A glutamate on one helix of phosphate acetyltransferase from Enterobacteriaceae sits at the centre of this binding site, with other acidic side chains and a few hydrophobic ones around it. The binder is an antibody Fv, and each of its chains is numbered sequentially rather than by an antibody convention. All structures and outcomes here are model predictions, and none has been measured.

Target sequence: MSRTIMLIPTGTSVGLTSVSLGVIRAMERKGVRLSVFKPIAQPRSGGDAPDQTTTIVRASSSTTTAAEPLKMSHVESLLSSNQKDVLMEEIIANYHANTQDAEVVLVEGLVPTRKHQFAQALNFEIAKNVER

Starting antibody: VH: EVKLDETGGGLVQPGRPMKLSCVASGFDFSSYRMNWVRQSPEKGLEWVAQISSGFSGVETYYSDSVKGRFTISRDDSKSSVYLQMNNLRVEDMGIYYCTGQYAEYEYWGQGTSVTVSS VL: DVVMTQTPLSLPVSLGDQASISCRSSQSLDVGYYYNFLRWYLQKPGQSPKVLIYKVSNLYSGVPDRFSGSGSGTDFTLKISRVEAEDLGVYFCSQSINRTLTFGGGTKLEIK

The predicted pose of the binder on its target:
């Protein structure tokens, strides 16, 4: 059974990547089998560029896994077609498929932005459902 | 034990209504999208209608062949989904299955038979 | 509408044979990173369909590992490495990319 820790940012300038990496490093020093889960890629450059936390973990760690986040263009397509339930199901299925072997899962929550104000509601729903 | 139990099928004359019910147990029903799927020898498995979970606000969707005649609804307090079928036609005949889907999870009931005959 | 085309319609085999069933969609089922709900079902006489495989290649709980799924885009395959008597019946593929479910026409796996 894995344990899940979710980091939920309160705004855009909170240094979430730095906090995530700090937690990751602390867990790795204790030998924990850790998986990092970012539900949706949120690169600083926008668009479908790679997610910063995911990229850094994959480049700098051989023991910690990081699932591929959903692309923002895909997420926006689902939201524009009134498919929030499908989006949530995709997030949860992706979580389960990529975290089965972990002792601890670190979920990096979504940063609320002016363009993506849905993030706060999704963070809440993700937190409720990642224990499935 | 997960169960989906369809009831309400039987013989009906063309043009008449019929209501199907499906009672669920053994899973978190309110989180699941619920569907009716029918099966006939001629057309095989054919999706009929879907109702979303409450997470997205309750939305309903229908195949073109039933739109305007059928209404899907749910009552989460009773873990139940319904299909009100009005103005039934011979081509609506078949076995009607209740199915639920959430992420990778999917459950099917045993089906209830609908026969439309004069 | 996404049309699902299965081949063959009938697949006669001897017990112990390998079996292969093809499913082709009229449009790509790949949608970003989390992409398709392509599923495989087995329906035995007098029973409802039962899920065998979800998301192209993942075995559903309780499904023997002699079953495998593969494919991407528009072309998908279900394989049974060694057919047993309990595997006989009609196999269906399905997709739900646009919320609506569409099903293949079925493949009957039967003894020669």

That glutamate is target Glu89. In the starting design it forms a salt bridge with heavy Arg33, while heavy Tyr102 and Ala103 lie against it. One helical turn away, target Asp85 meets heavy Ser56 and light Arg99. Heavy Phe55 rests on a patch that includes target Met88, and two light-chain tyrosines cover the loop around target Leu70. This design is the first lead.

## Trial 1: Light positions 33 and 34

Mutating light Tyr33 to Phe and light Tyr34 to Trp is expected to reduce affinity sharply. In the current lead, these CDR-L1 tyrosines both touch target Leu70, with Tyr33 also reaching Pro69 and Tyr34 reaching Glu90. The variant cannot be placed reliably on the target. Both positions stay aromatic, so the larger tryptophan or the missing hydroxyls may be responsible, but a paired change cannot say which. Both tyrosines stay.

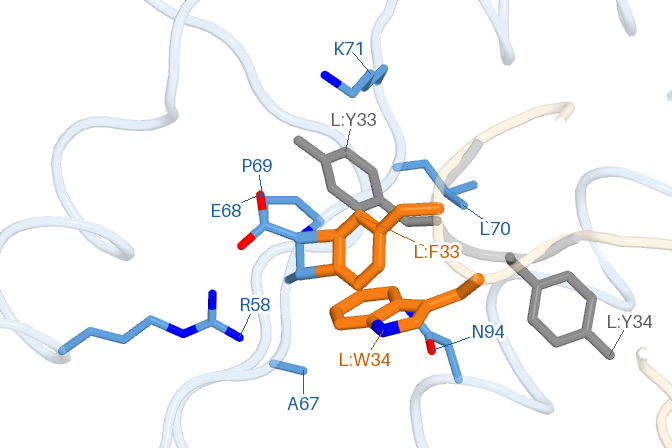
Light Tyr33 to Phe and Tyr34 to Trp near target Pro69, Leu70 and Lys71, with old side chains in gray, new ones in orange and target residues in blue. Dashes in these pictures mark polar contacts in a single prediction; the text goes by what most predictions agree on, which may be fewer bonds.

## Trial 2: Heavy positions 28 and 102

With heavy Asp28 to Asn and heavy Tyr102 to Lys, computed binding goes down steeply. Asp28, in CDR-H1, only grazes target Arg132. Tyr102, in CDR-H3, lies against target Glu89 and Ile92 and hydrogen-bonds to Asn129. No dependable binding geometry emerges for the variant. Lysine might seem a good partner for Glu89, but it offers Ile92 no broad, flat face. That is a plausible cost, although the Asp28 mutation may contribute, and neither is kept.

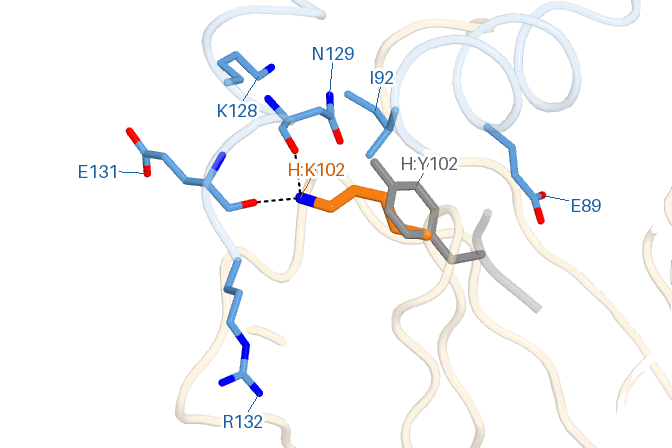
Heavy Tyr102 to Lys, with target Glu89, Ile92, Asn129 and Arg132 nearby.

## Trial 3: Heavy positions 33 and 105

Heavy Arg33 to Gln together with heavy Tyr105 to Asn ranks far worse. Arg33 supplies the salt bridge to target Glu89, whereas Tyr105 just brushes target His96 and Arg132. The model finds no convincing arrangement for the mutant complex. Glutamine is shorter than arginine and uncharged, which makes the missing salt bridge the likelier cause, though it is not tested alone. The current lead stands.

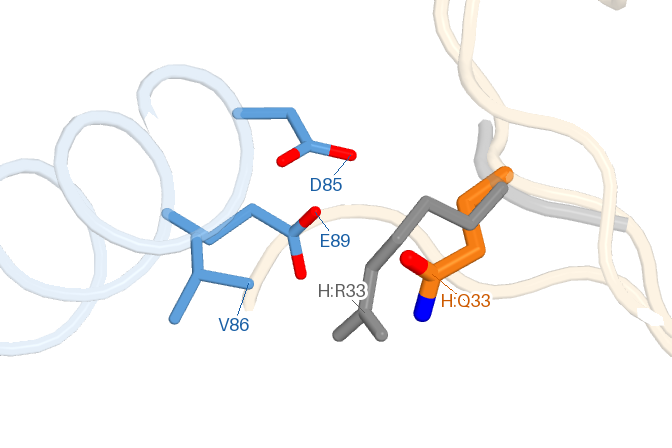
Heavy Arg33 to Gln beside target Asp85, Val86 and Glu89, with the variant overlaid on the earlier design's pose.

## Trial 4: Light position 33

Light Tyr33 to Lys brings a large drop in predicted affinity. The tyrosine rests on target Pro69 and Leu70, and with lysine the placement of the antibody becomes uncertain. Proline and leucine are nonpolar, so they probably suit a ring better than a flexible, charged side chain. The mutation is dropped.

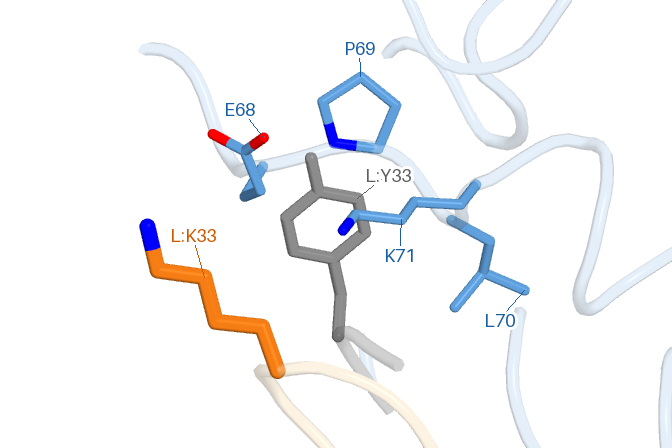
Light Tyr33 to Lys near target Glu68, Pro69, Leu70 and Lys71, with the variant superimposed on the earlier design's pose.

## Trial 5: Heavy position 56

Computed binding goes down when heavy Ser56 is mutated to His. This CDR-H2 serine sits against target Asp85 and hydrogen-bonds to its backbone. The histidine variant has no trustworthy pose. Reaching a backbone requires a close approach, and an imidazole ring may be too bulky where a small hydroxyl fits. Ser56 remains.

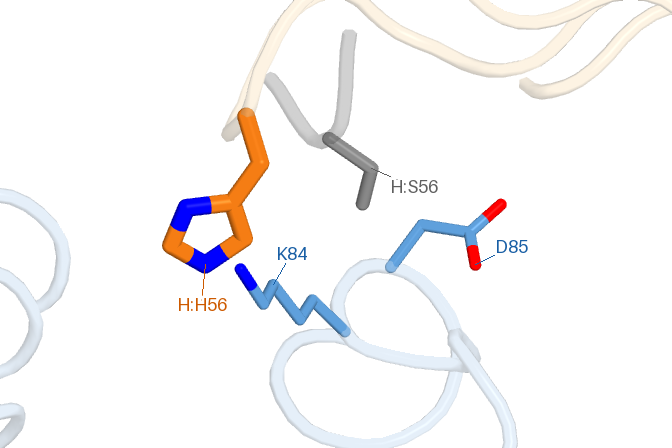
Heavy Ser56 to His next to target Lys84 and Asp85.

## Trial 6: Light position 96

Light Ser96 to Asp is expected to enhance affinity. Neither side chain at this CDR-L3 position makes lasting contact with the target. The new contacts belong to light Tyr34, which hydrogen-bonds to the backbone of target Glu68 and touches Asn94. The aspartate may act indirectly by shifting neighbouring loops, but the contacts do not reveal how. This variant becomes the current lead.

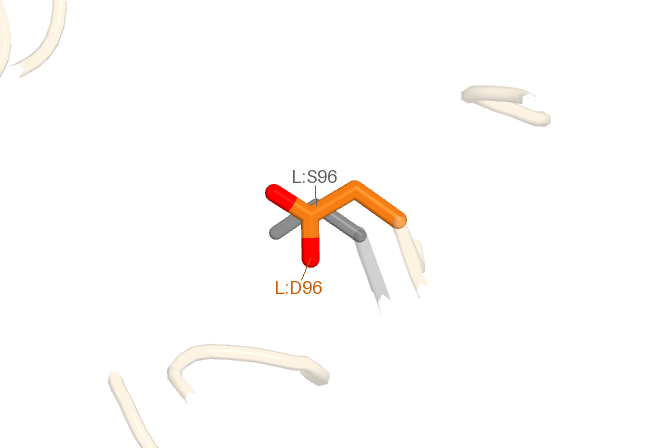
Light Ser96 to Asp, with no target residue close enough to be drawn.

## Trial 7: Heavy positions 54 and 102

The variant with heavy Gly54 to Phe and heavy Tyr102 to Phe ranks better. Gly54, in CDR-H2, has no consistent partner, while Phe54 lies against target Arg132, whose long chain and flat guanidinium group suit an aromatic ring. Phe102 gives up the hydrogen bond to target Asn129 but still covers Glu89 and Ile92.

The surroundings adjust too. Heavy Phe55 gains contact with target Ile92 and Asn129, and light Tyr35 with target His74. Heavy Ala103 leaves target Ala93, and the hydrogen bonds from heavy Glu104 to target His96 and from light Tyr34 to target Glu68 disappear. Added packing seems to outweigh these losses, though the credit cannot be divided between the mutations. Both are carried forward.

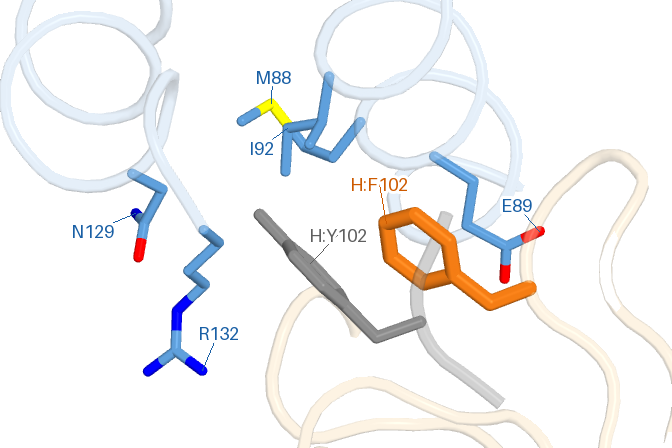
Heavy Tyr102 to Phe among target Met88, Glu89, Ile92, Asn129 and Arg132.

## Trial 8: Heavy position 52 and light position 99

Combining heavy Ser52 to Thr with light Arg99 to Lys is expected to reduce affinity greatly. Ser52 skims target Asp85, and Thr52 loses even that. Arg99 forms a salt bridge with Asp85, hydrogen-bonds to the backbone of target Asn82 and rests on Gln83. Lys99 keeps only the salt bridge.

Elsewhere, heavy Ser56 loses a hydrogen bond to target Asp85. New salt bridges join heavy Arg33 to target Asp85 and light Lys55 to target Glu90, and light Phe37 meets target Gln83, yet these gains do not compensate. Arginine's ability to engage several partners at once may matter here, although Thr52 could share the blame. Neither mutation is retained.

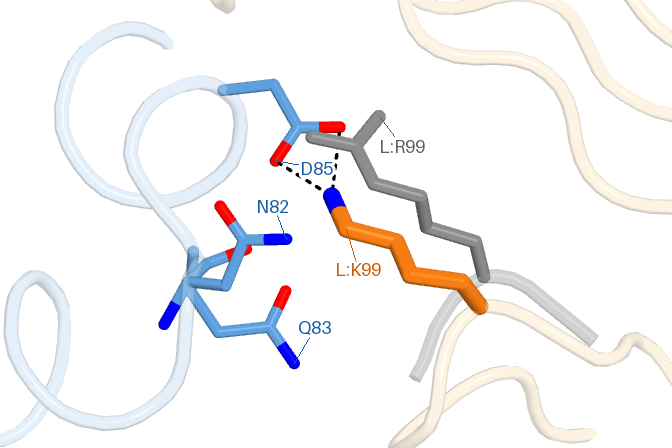
Light Arg99 to Lys near target Asn82, Gln83 and Asp85, with the old binder overlaid on the new pose.

## Trial 9: Light positions 32 and 35

Light Gly32 to Asp with light Tyr35 to Arg leaves computed binding essentially unchanged. Asp32 touches target His74, where the glycine has no stable contact. Arg35 keeps the tyrosine's contact with His74 but trades target Glu90 for Leu78. This edge of the interface appears to accept different side chains without rewarding the exchange, so the current lead is kept.

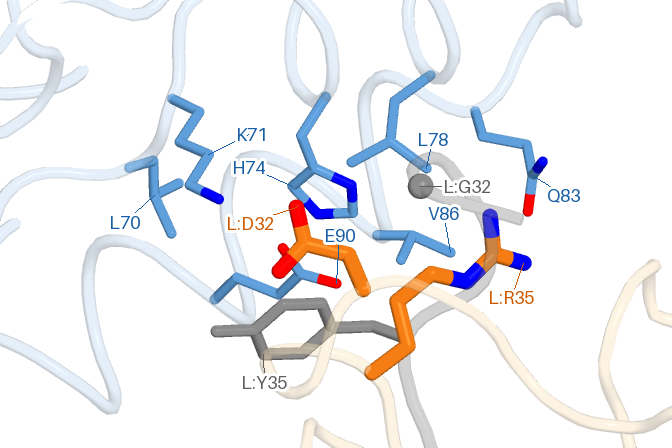
Light Gly32 to Asp and Tyr35 to Arg near target His74, Leu78 and Glu90.

## Trial 10: Heavy position 102 and light position 35

Predicted affinity falls a long way with heavy Phe102 to Leu and light Tyr35 to Leu. In the current lead, Phe102 covers target Glu89 and Ile92, and Tyr35 touches target His74 and Glu90. The variant yields no reliable complex. Both designs that remove the ring at heavy position 102 fare badly, suggesting that hydrophobicity alone is not enough there, but each also carries a second mutation. Both aromatic residues stay.

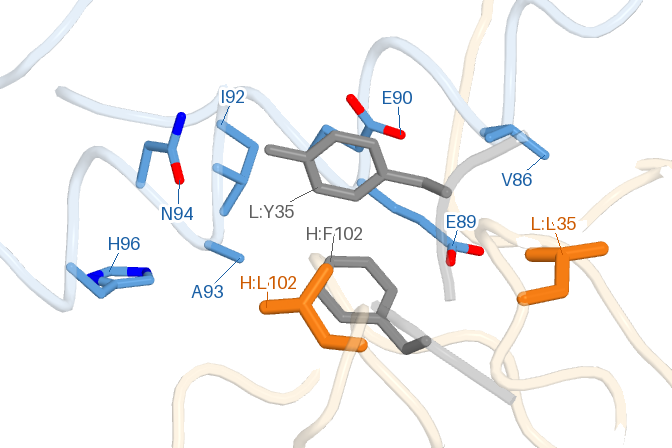
Heavy Phe102 to Leu and light Tyr35 to Leu beside target Glu89, Glu90 and Ile92.

## Trial 11: Heavy position 105

Heavy Tyr105 to Leu ranks about level with the current lead. Neither residue holds a contact with the target, so the interface has little to gain or lose. This tolerance fits the idea that losing heavy Arg33 drove the result of trial 3, though asparagine and leucine need not behave alike. The tyrosine stays.

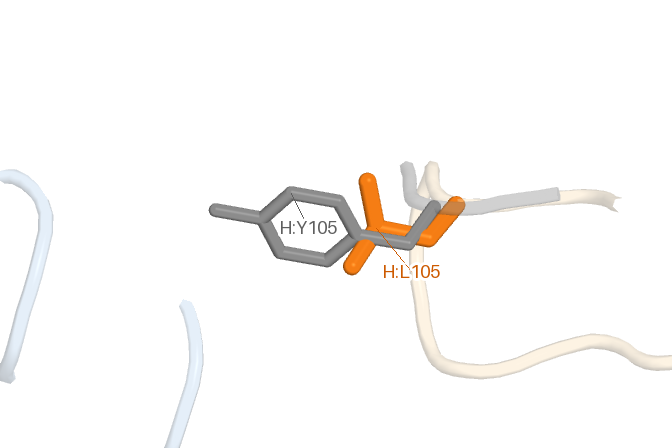
Heavy Tyr105 to Leu, with no target residue near enough to appear.

## Trial 12: Heavy positions 31 and 58

Computed binding goes up with heavy Ser31 to Ile and heavy Val58 to His. Ser31, in CDR-H1, makes only glancing contact with target Glu89 and Arg132, whereas Ile31 settles against Arg132. Position 58 stays clear of the target as either valine or histidine. The added nonpolar surface against the arginine is the more visible explanation, but an indirect effect of His58 cannot be excluded. Both mutations enter the current lead.

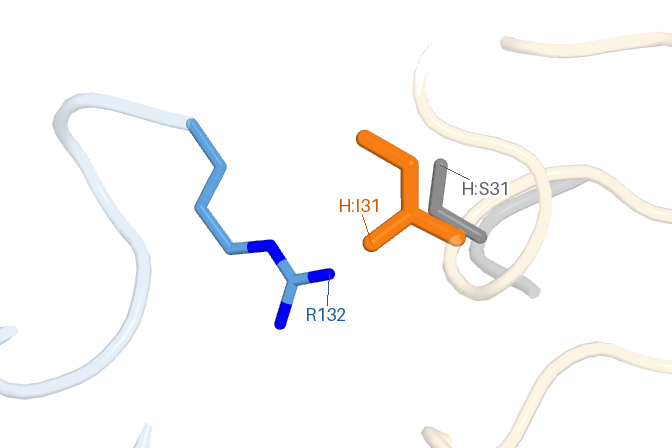
Heavy Ser31 to Ile beside target Arg132.

## Trial 13: Light position 99

On its own, light Arg99 to Gln ranks far worse. The arginine links the side chain of target Asp85 to the backbone of Asn82, and without it the model cannot settle on a pose. Glutamine lacks the charge and the reach, while the lysine of trial 8 keeps the charge but misses the backbone. Together they suggest that this position needs the full guanidinium group. Arg99 is retained.

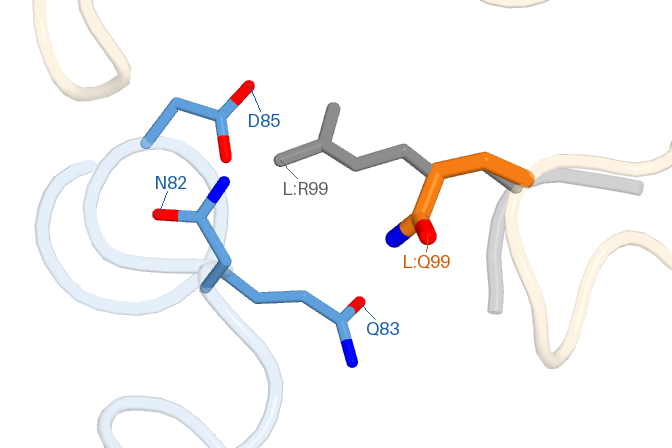
Light Arg99 to Gln near target Asn82, Gln83 and Asp85, with the variant placed on the earlier design's pose.

## Trial 14: Light positions 33 and 34

Light Tyr33 to Phe with light Tyr34 to Asn makes little difference to predicted affinity. Tyr33 now rests on target Ser77, and Phe33 touches Lys71 instead. Asn34 gives up the tyrosine's contacts with target Leu70 and His74 without finding others. Since Phe33 is tolerated here, Trp34 becomes the stronger suspect in trial 1, although the lead has changed since then. Neither mutation is adopted.

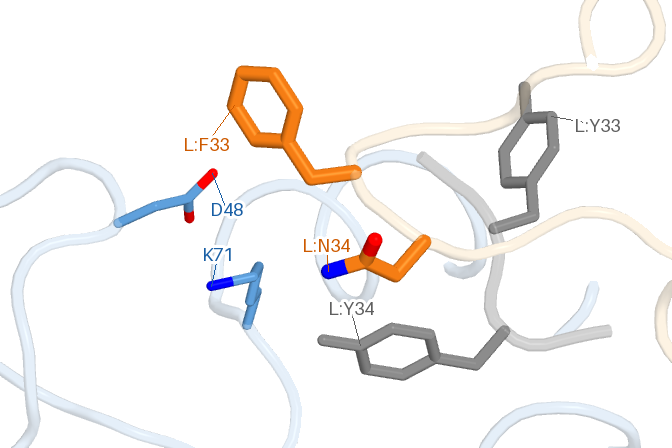
Light Tyr33 to Phe and Tyr34 to Asn with target Asp48 and Lys71, the old binder superimposed on the new pose.

## What the predictions favor

The best design is the lead from trial 12. It carries heavy Ser31 to Ile, Gly54 to Phe, Val58 to His and Tyr102 to Phe, plus light Ser96 to Asp. It ranks far better than the start, and its interface is predicted with confidence.

Final antibody: VH: EVKLDETGGGLVQPGRPMKLSCVASGFDFSIYRMNWVRQSPEKGLEWVAQISSFFSGHETYYSDSVKGRFTISRDDSKSSVYLQMNNLRVEDMGIYYCTGQFAEYEYWGQGTSVTVSS VL: DVVMTQTPLSLPVSLGDQASISCRSSQSLDVGYYYNFLRWYLQKPGQSPKVLIYKVSNLYSGVPDRFSGSGSGTDFTLKISRVEAEDLGVYFCSQDINRTLTFGGGTKLEIK

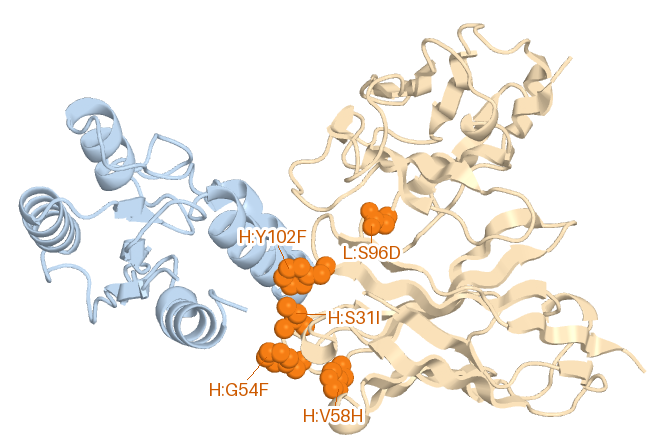
The whole final complex, with the target in pale blue, the binder in pale orange and side chains that differ from the start as orange spheres.

The predictions favor an arginine for each of the target's central acidic residues: heavy Arg33 for Glu89 and light Arg99 for Asp85. A small hydroxyl at heavy position 56 also suits Asp85. Aromatic rings at heavy positions 55 and 102 cover the patch around target Met88 and Ile92, with no need for a hydroxyl at 102. Target Arg132 appears to welcome nonpolar packing from heavy Ile31 and Phe54, alongside a salt bridge from heavy Asp28 and a hydrogen bond from heavy Ser30.

CDR-L1 is more forgiving, though a ring is preferred to lysine at light position 33 and tryptophan is suspect at 34. The changes to avoid are replacing either arginine, even with a residue of the same charge at light position 99, crowding heavy position 56, and removing the ring at heavy position 102.